A lone leucine sits in a loop otherwise made largely of aspartates, glycines and prolines, a hydrophobic landmark on a very acidic surface. That loop and its flanking helices formed the site on the target, an OmpR/PhoB-type domain-containing protein. All structures and effects described here are computed predictions and may not reflect real binding.

Target sequence: MKQEAIELADRIMLPRRQRQIFLALAEARSFLSADQLADRVYSDDPDGGPLDARGCTYAFLNRLRRSVAPHGVSIITSRHLGYRLEMPARGEDHHG

Starting minibinder, 63 residues: MPPLLRFAEAQQLAIRLYRALGDTDGLRRVVERISRTPPDPAESEADSALRRYRAAAERILAQ

This is the structural model for those sequences.
Amino acid sequence: MKQEAIELADRIMLPRRQRQIFLALAEARSFLSADQLADRVYSDDPDGGPLDARGCTYAFLNRLRRSVAPHGVSIITSRHLGYRLEMPARGEDHHG
Amino acid sequence: MPPLLRFAEAQQLAIRLYRALGDTDGLRRVVERISRTPPDPAESEADSALRRYRAAAERILAQ
């Protein structure tokens, strides 16, 4: 899943923060909460990221969902568990 | 602003200052202050921020 996700993120040309969230979800095999996503997205920032990292993460998740939907990718949301990536069923991308 | 979140903001500003000054003792004090601050379930956003800021200070100290 991670290699396929890297290739797709590059093809879509996902902006940096959307790409970080996308790859974090692809690496995880379970749900990640908004706080867990924020921790992963901002782990490399020199000052630990914005104070409102959760809110920023919600905004990036919303944009990411729109960016990946045309490619058959869904972000599954559970109020209690958080967010999980679901790639399209194992099949070819017919657009080439 | 809730008190723990204000505390978290202050730690981030301290990290920026100590990094700019090369003050490793200051960075160690930030890690110590955060480490002895109990989590508060009512302020989970502040808890997340403090966790991230402690990690950032530790990373700078480790090079």

The binder's first helix ran past target Pro46, Asp47 and that leucine, Leu51. Its third helix faced target Asp39 and made hydrogen bonds along the loop's backbone. Each mutant was built on the best design so far, and only improvements were carried forward.

M1I+R51Y changed the binder's Met1, which grazed target Leu51, and its third-helix Arg51, which formed a salt bridge with target Asp39. The prediction was a probable impairment. No reliable bound arrangement emerged. Tyrosine cannot replace the charge that paired with the aspartate, which seems the likelier cause, though the two mutations were not separated.

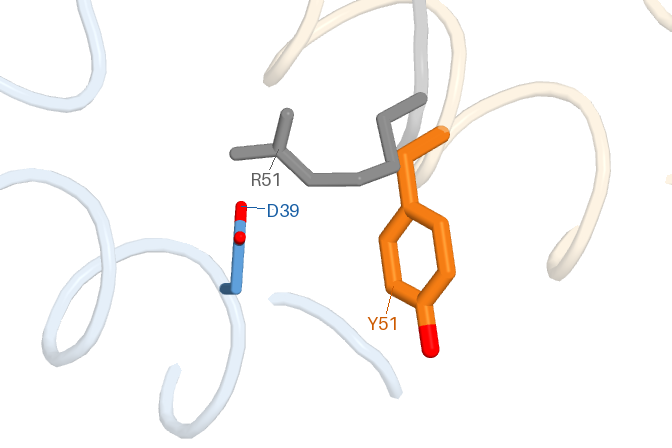
R51Y beside target Asp39, with the old side chain gray, the new one orange and the target in blue. Throughout, dashed lines are the polar contacts of just the one model drawn; only those that persist from model to model count as bonds in the text.

E45D+R51V+R59H altered the binder's third helix, where Glu45 lay near the like-charged target Asp52, Arg51 paired with target Asp39, and Arg59 rested on target Asp44 while hydrogen bonding to the backbone of Ser43 and Asp45. This binder was predicted to fall far short of the best design so far, and it could not be placed with confidence. Removing two arginines from a face that met so many carboxylates was probably costly.

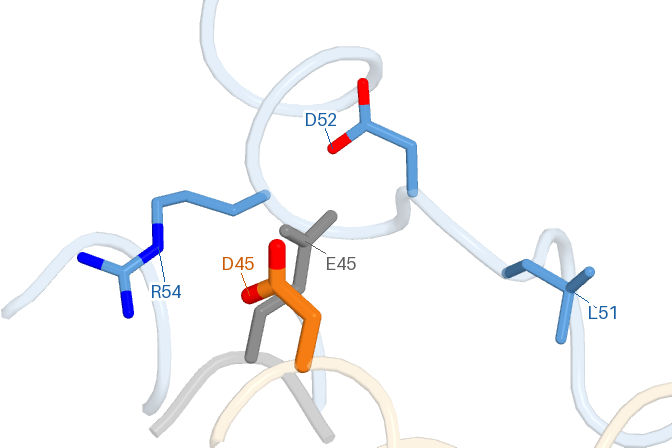
E45D with target Leu51, Asp52 and Arg54.

A8E+R59G replaced binder Ala8, on the first helix at the fringe of target Leu51, and binder Arg59, which reached target Ser43 through Asp45. The mutant was dropped, with much weaker binding expected. Its position on the target was uncertain. Glycine removes the side-chain hydrogen bonds and tends to loosen a helix, while glutamate adds negative charge near an acidic site, so either could have hurt.

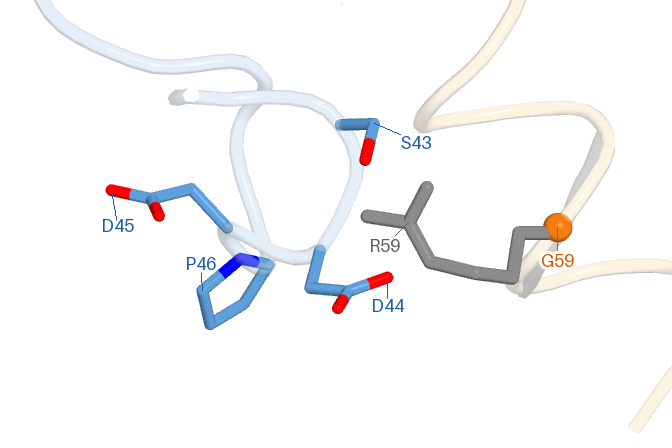
R59G laid onto the earlier design's pose, with target Ser43, Asp44, Asp45 and Pro46.

S48Y+Y53K changed the middle of the binder's third helix. Ser48 had hydrogen bonded to target Asp39, and Tyr53 had lain against target Asp47, Gly48 and Leu51 while bonding to the backbone of Gly49 and Leu51. A large impairment was predicted, with no convincing complex. Lysine lacks the flat ring that suits a glycine-rich loop, and tyrosine may have been too large for the serine's place.

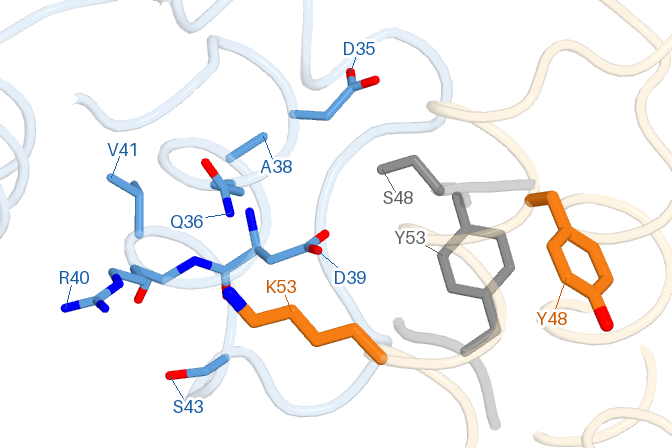
Y53K and S48Y laid onto the earlier design's pose, with target residues including Asp35, Ala38 and Asp39.

L5E+A56R put charges at two nonpolar contacts, binder Leu5 against target Leu51 and binder Ala56 against target Asp47. As modelled, the binder underperformed the best design so far and had no well-defined placement. Glutamate is a poor partner for leucine, and arginine, despite its complementary charge, may not have fitted where a methyl group had been.

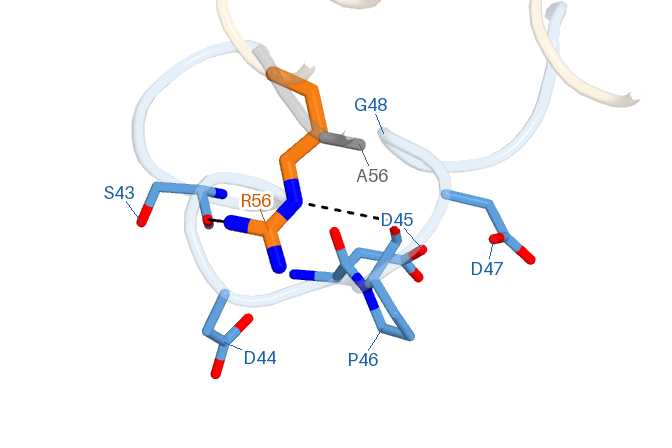
A56R with the target loop from Ser43 to Gly48.

E9A+L13E changed the binder's first helix at Glu9, which leaned on target Leu51, and Leu13, which had no lasting target contact. This mutant was a keeper, predicted to bind better, and both mutations were carried forward. Binder Ala9 still touched the leucine, while Glu13 remained out of contact. A small nonpolar neighbor plausibly suited the leucine better than a carboxylate, although L13E may also have contributed.

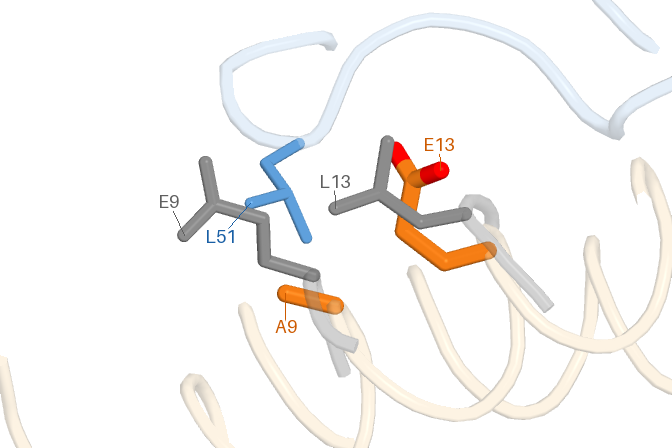
E9A and L13E with target Leu51.

A10S+R19K involved the same binder helix. Ala10 had no regular partner on the target, whereas Arg19 lay against target Pro46 and hydrogen bonded to its backbone. The calculation indicated a probable improvement, and both mutations stayed. Binder Ser10 made no contact of note and Lys19 only brushed the proline. Elsewhere, binder Arg52 lost its salt bridge to target Asp39, and binder Tyr53 its bond to the backbone of target Gly49. These contacts do not explain the gain.

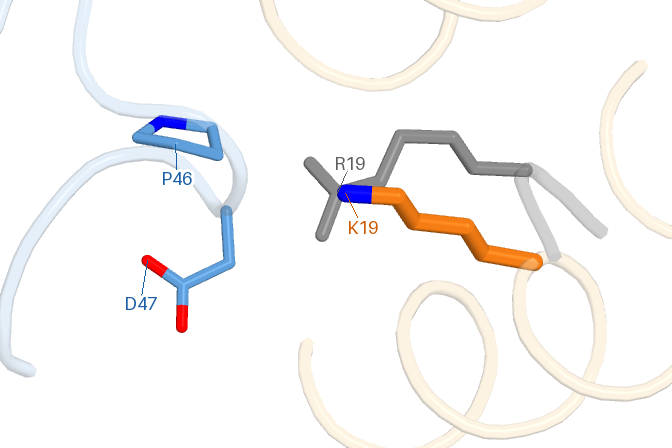
R19K with target Pro46 and Asp47.

Q12W+Y53I replaced binder Gln12, which hydrogen bonded to the backbone of target Asp47 and Gly49, and binder Tyr53, which covered target Gly48 and Leu51. The binder was expected to perform far below the best design so far, and no dependable binding mode was found. Tryptophan may have crowded the loop, and the shorter, branched isoleucine probably could not stand in for the ring.

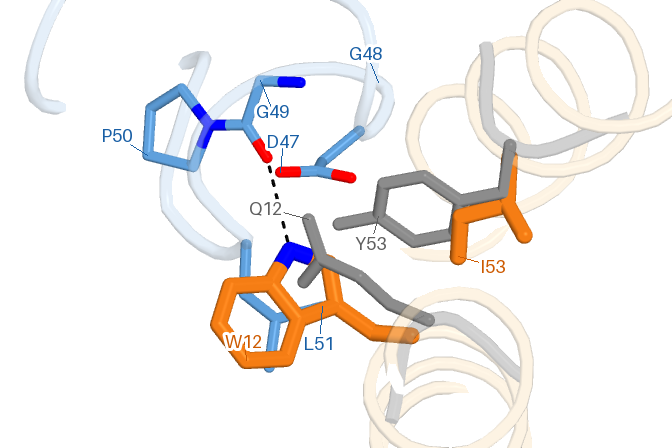
Q12W and Y53I with the target loop from Asp47 to Leu51.

S44K+R52H changed binder Ser44, then hydrogen bonded to target Asp35 and Arg54, and binder Arg52, which lay across target Asp39 and Gly48 and bonded to the glycine's backbone. The mutant was discarded, its predicted binding much worse. The complex was too uncertain to read. Histidine has less reach than arginine and is mostly neutral, and the lysine might have been repelled by target Arg54.

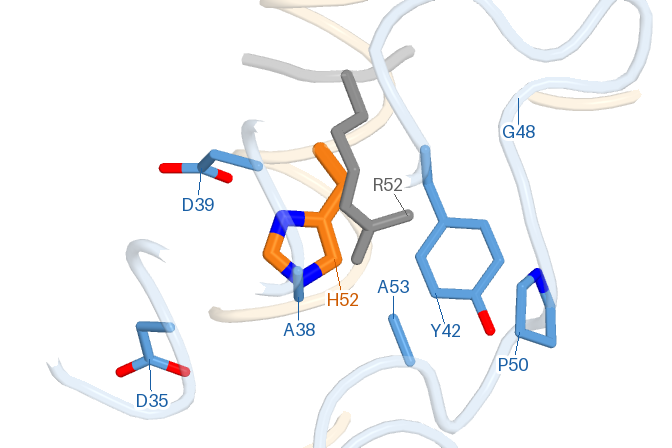
R52H with target residues including Asp39, Tyr42, Gly48 and Pro50.

A42K+D47N altered two binder residues without persistent target contacts, Ala42 in a loop and Asp47 in the third helix. An improvement was predicted, and the pair was retained. Neither new side chain engaged the target, and binder Ser44 lost its hydrogen bond to target Arg54, so direct contacts offer no explanation. Both mutations made the binder's charge more positive, which may have favored the acidic site from a distance.

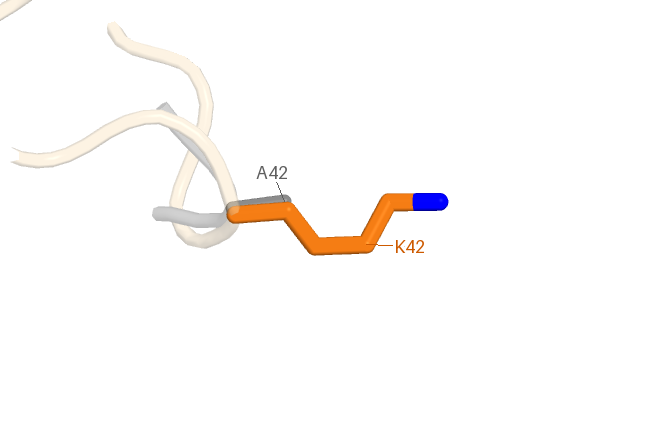
A42K, with no target residue near enough to be drawn.

K19R+E45Q restored arginine at binder position 19, where lysine skimmed target Pro46, and neutralized binder Glu45. That glutamate, though still near target Asp52, now lay against target Arg54 in a salt bridge and made a backbone hydrogen bond to target Asp35. The binder trailed the best design so far in the prediction. Binder Arg19 regained its hold on the proline, and binder Gln12, Ser44 and Arg52 gained contacts, but Gln45 only glanced off the target. The lost salt bridge may have outweighed those gains, although the arginine's return could also have hurt.

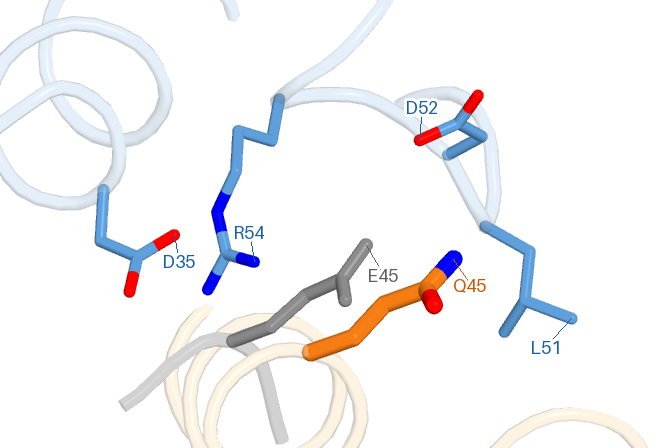
E45Q with target Asp35, Leu51, Asp52 and Arg54.

A9L+R59Y enlarged binder Ala9, next to target Leu51, and replaced binder Arg59, which touched target Asp44 and bonded to the backbone on either side of it. The mutant was rejected, with far poorer binding computed and no trustworthy placement. Tyrosine cannot reproduce arginine's spread of hydrogen-bond donors or its charge, and leucine may have overfilled the alanine's space.

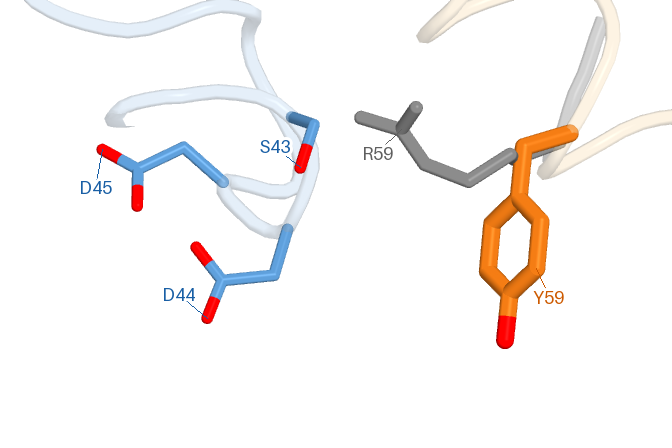
R59Y with target Ser43, Asp44 and Asp45.

P2S+Q12H+L17K changed binder Gln12, the partner of the target backbone at Asp47 and Gly49, along with binder Pro2 and Leu17, neither in sustained contact. The modelled result was a probable improvement, and all three were carried forward. Binder His12 kept the backbone bond to target Asp47 and also nestled against that residue. Binder Arg52 gained a bond to the target backbone at Pro50, and binder Tyr53 gained bonds at Gly49 and Leu51. Meanwhile, binder Met1 and Tyr53 stopped packing against target Leu51, and binder Arg16 lost its salt bridge to target Asp47. Better seating on the loop or the lysine's added charge may have helped, but no mutation can be credited alone.

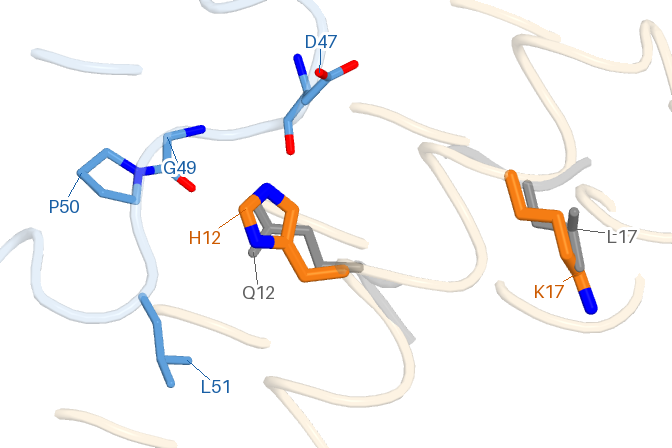
Q12H and L17K with target Asp47, Gly49, Pro50 and Leu51.

E45M+Y53R replaced binder Glu45, paired with target Arg54, and binder Tyr53, which now rested on target Gly48 and bonded to the backbone from Gly49 to Leu51. The binder was predicted to underperform the best design so far by a wide margin. Its orientation was unresolved. Methionine cannot form the salt bridge, and arginine, like lysine earlier, was probably too flexible to substitute for the ring.

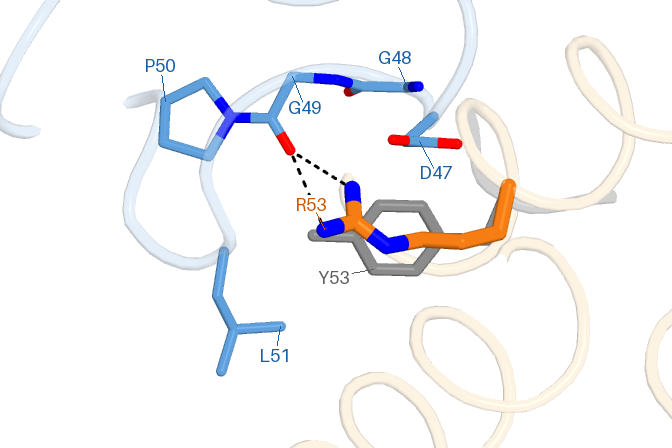
Y53R with the target loop from Asp47 to Leu51.

L5F+R52Y put aromatic rings at binder Leu5, beside target Leu51, and binder Arg52, which spanned target Asp39 and the backbone of Gly48 and Pro50. This mutant was set aside, expected to bind much less well, and gave no credible complex. As with histidine at binder position 52, a ring presumably lacked the reach and charge required. Phenylalanine may have added crowding.

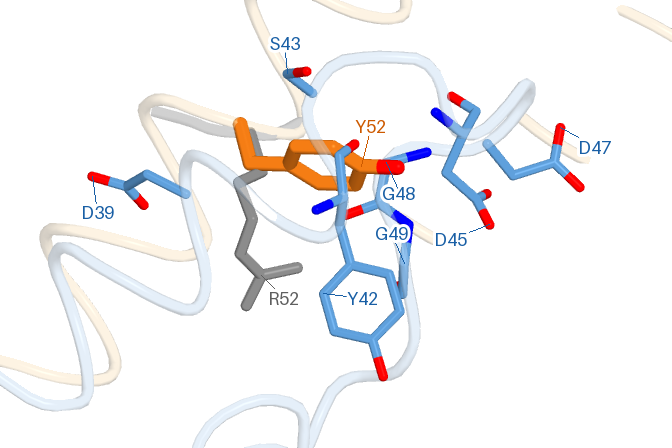
R52Y laid onto the earlier design's pose, with target residues including Asp39, Tyr42 and Gly48.

L5Q+E45D+A56V changed binder Leu5, Glu45 and Ala56, which met target Leu51, Arg54 and Asp47, respectively. The prediction was a severe impairment, though here the contacts could be read. Binder Gln5 still touched the leucine. Binder Asp45 kept the salt bridge but lost the packing against target Arg54 and the bond to target Asp35, and binder Val56 made only faint contact with the loop. Binder Ala49 replaced Ala9 against target Leu51, while binder Ser48 and Arg52 lost their contacts with target Asp39. The shorter acid or the bulkier valine may have shifted the third helix.

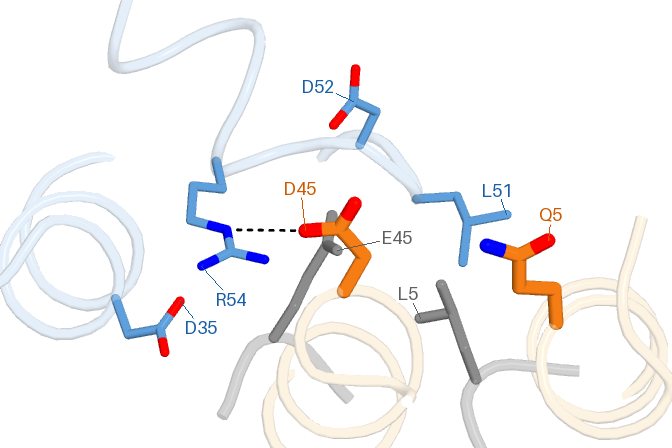
E45D and L5Q with target Asp35, Leu51, Asp52 and Arg54.

H12M+E45D+R51Q replaced binder His12, bonded to the backbone of target Asp47, and binder Glu45 and Arg51, the salt-bridge partners of target Arg54 and Asp39. The computed performance was far below that of the best design so far, with no clear docking position. Methionine cannot supply histidine's hydrogen bond, nor glutamine arginine's charge, so several losses probably added up.

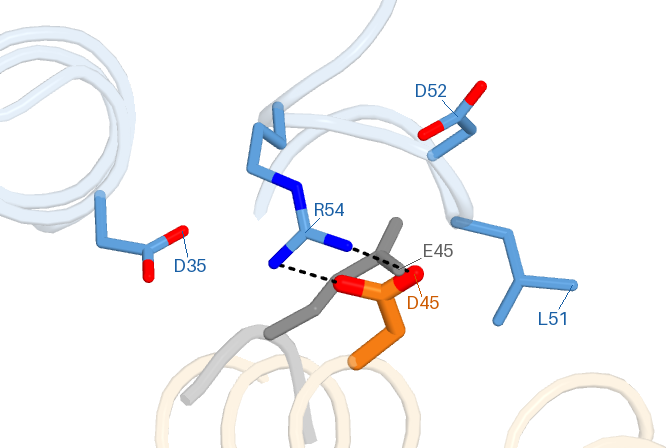
E45D with target Asp35, Leu51, Asp52 and Arg54.

E45F+R51N+R52Y exchanged three charged binder residues: Glu45 at target Arg54, Arg51 at target Asp39, and Arg52 between that aspartate and the loop backbone. The mutant was dropped, predicted to bind far more weakly. No secure placement was obtained. Neutral replacements could form neither salt bridge, which likely left the third helix poorly anchored.

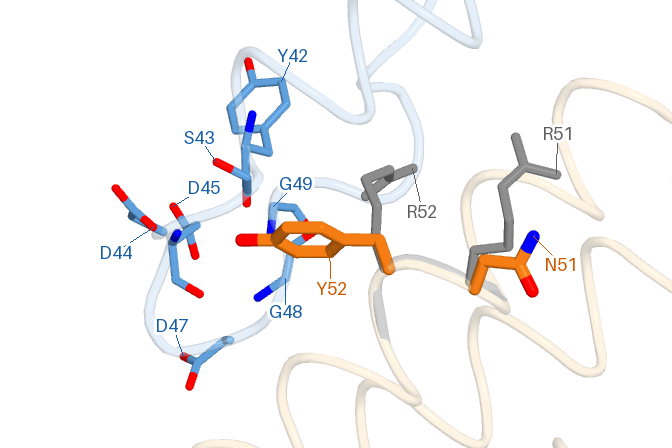
R52Y and R51N laid onto the earlier design's pose, with target residues including Tyr42, Asp44 and Gly48.

S44W+R51E changed binder Ser44, hydrogen bonded to target Asp35, and reversed the charge of binder Arg51 opposite target Asp39. A large impairment was expected, and the bound geometry remained undetermined. Glutamate would turn an attraction into a repulsion, and tryptophan may have been too bulky for the serine's position.

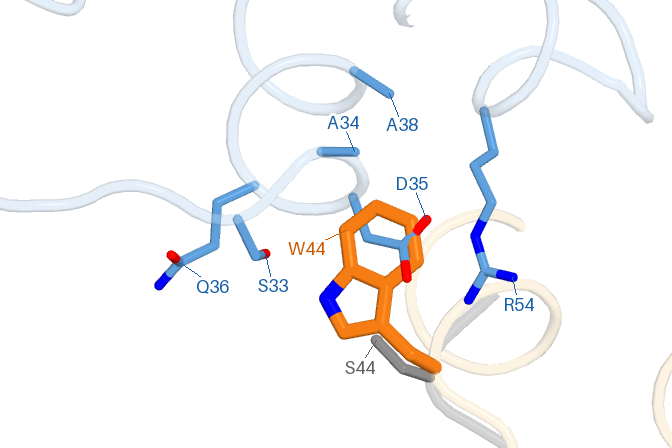
S44W laid onto the earlier design's pose, with target residues including Ala34, Asp35 and Arg54.

The best design overall carried P2S+E9A+A10S+Q12H+L13E+L17K+R19K+A42K+D47N. It was predicted to be far better than the starting binder, and its interface was modelled with confidence.

Final sequence: MSPLLRFAASQHEAIRKYKALGDTDGLRRVVERISRTPPDPKESEANSALRRYRAAAERILAQ

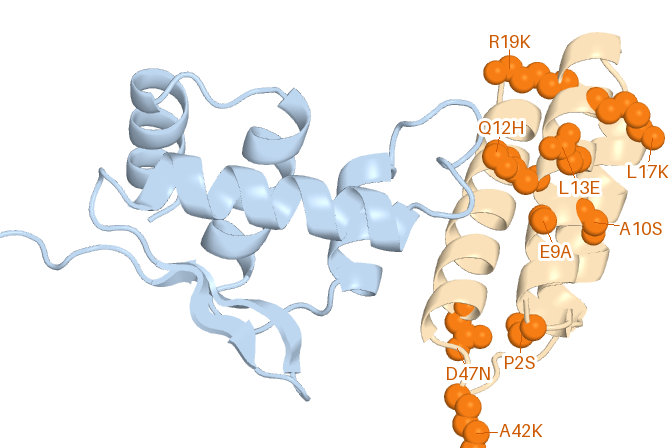
The whole final complex, with the target pale blue, the binder pale orange and the side chains that differ from the start as orange spheres.

The predictions favor a binder that hydrogen bonds to the target loop's backbone and complements the charges around it. On the binder's third helix, that means Tyr53 lying over target Gly48 and bonding to the backbone just beyond it, together with long, positive side chains: Arg51 for target Asp39, Arg52 for the target backbone at Gly48 and Pro50, and Arg59 for that at Ser43 and Asp45. Binder Glu45 supplies the opposite charge for target Arg54. Small residues suit the close approaches, with binder Ser44 and Ser48 bonding to the target helix at Asp35 and Asp39, and binder Ala56 against target Asp47.

On the binder's first helix, the predictions favor modest nonpolar side chains, Leu5 and Ala9, around target Leu51. They also favor binder His12 and Lys19 at target Asp47, where the lysine formed a salt bridge in the final design. Extra positive charge outside the contact surface accompanied some of the gains. The changes to avoid appear to be removing the third helix's interface arginines or its tyrosine, shortening or neutralizing binder Glu45, and putting bulk at the small positions. Because every mutant combined mutations, these preferences remain inferences about individual residues.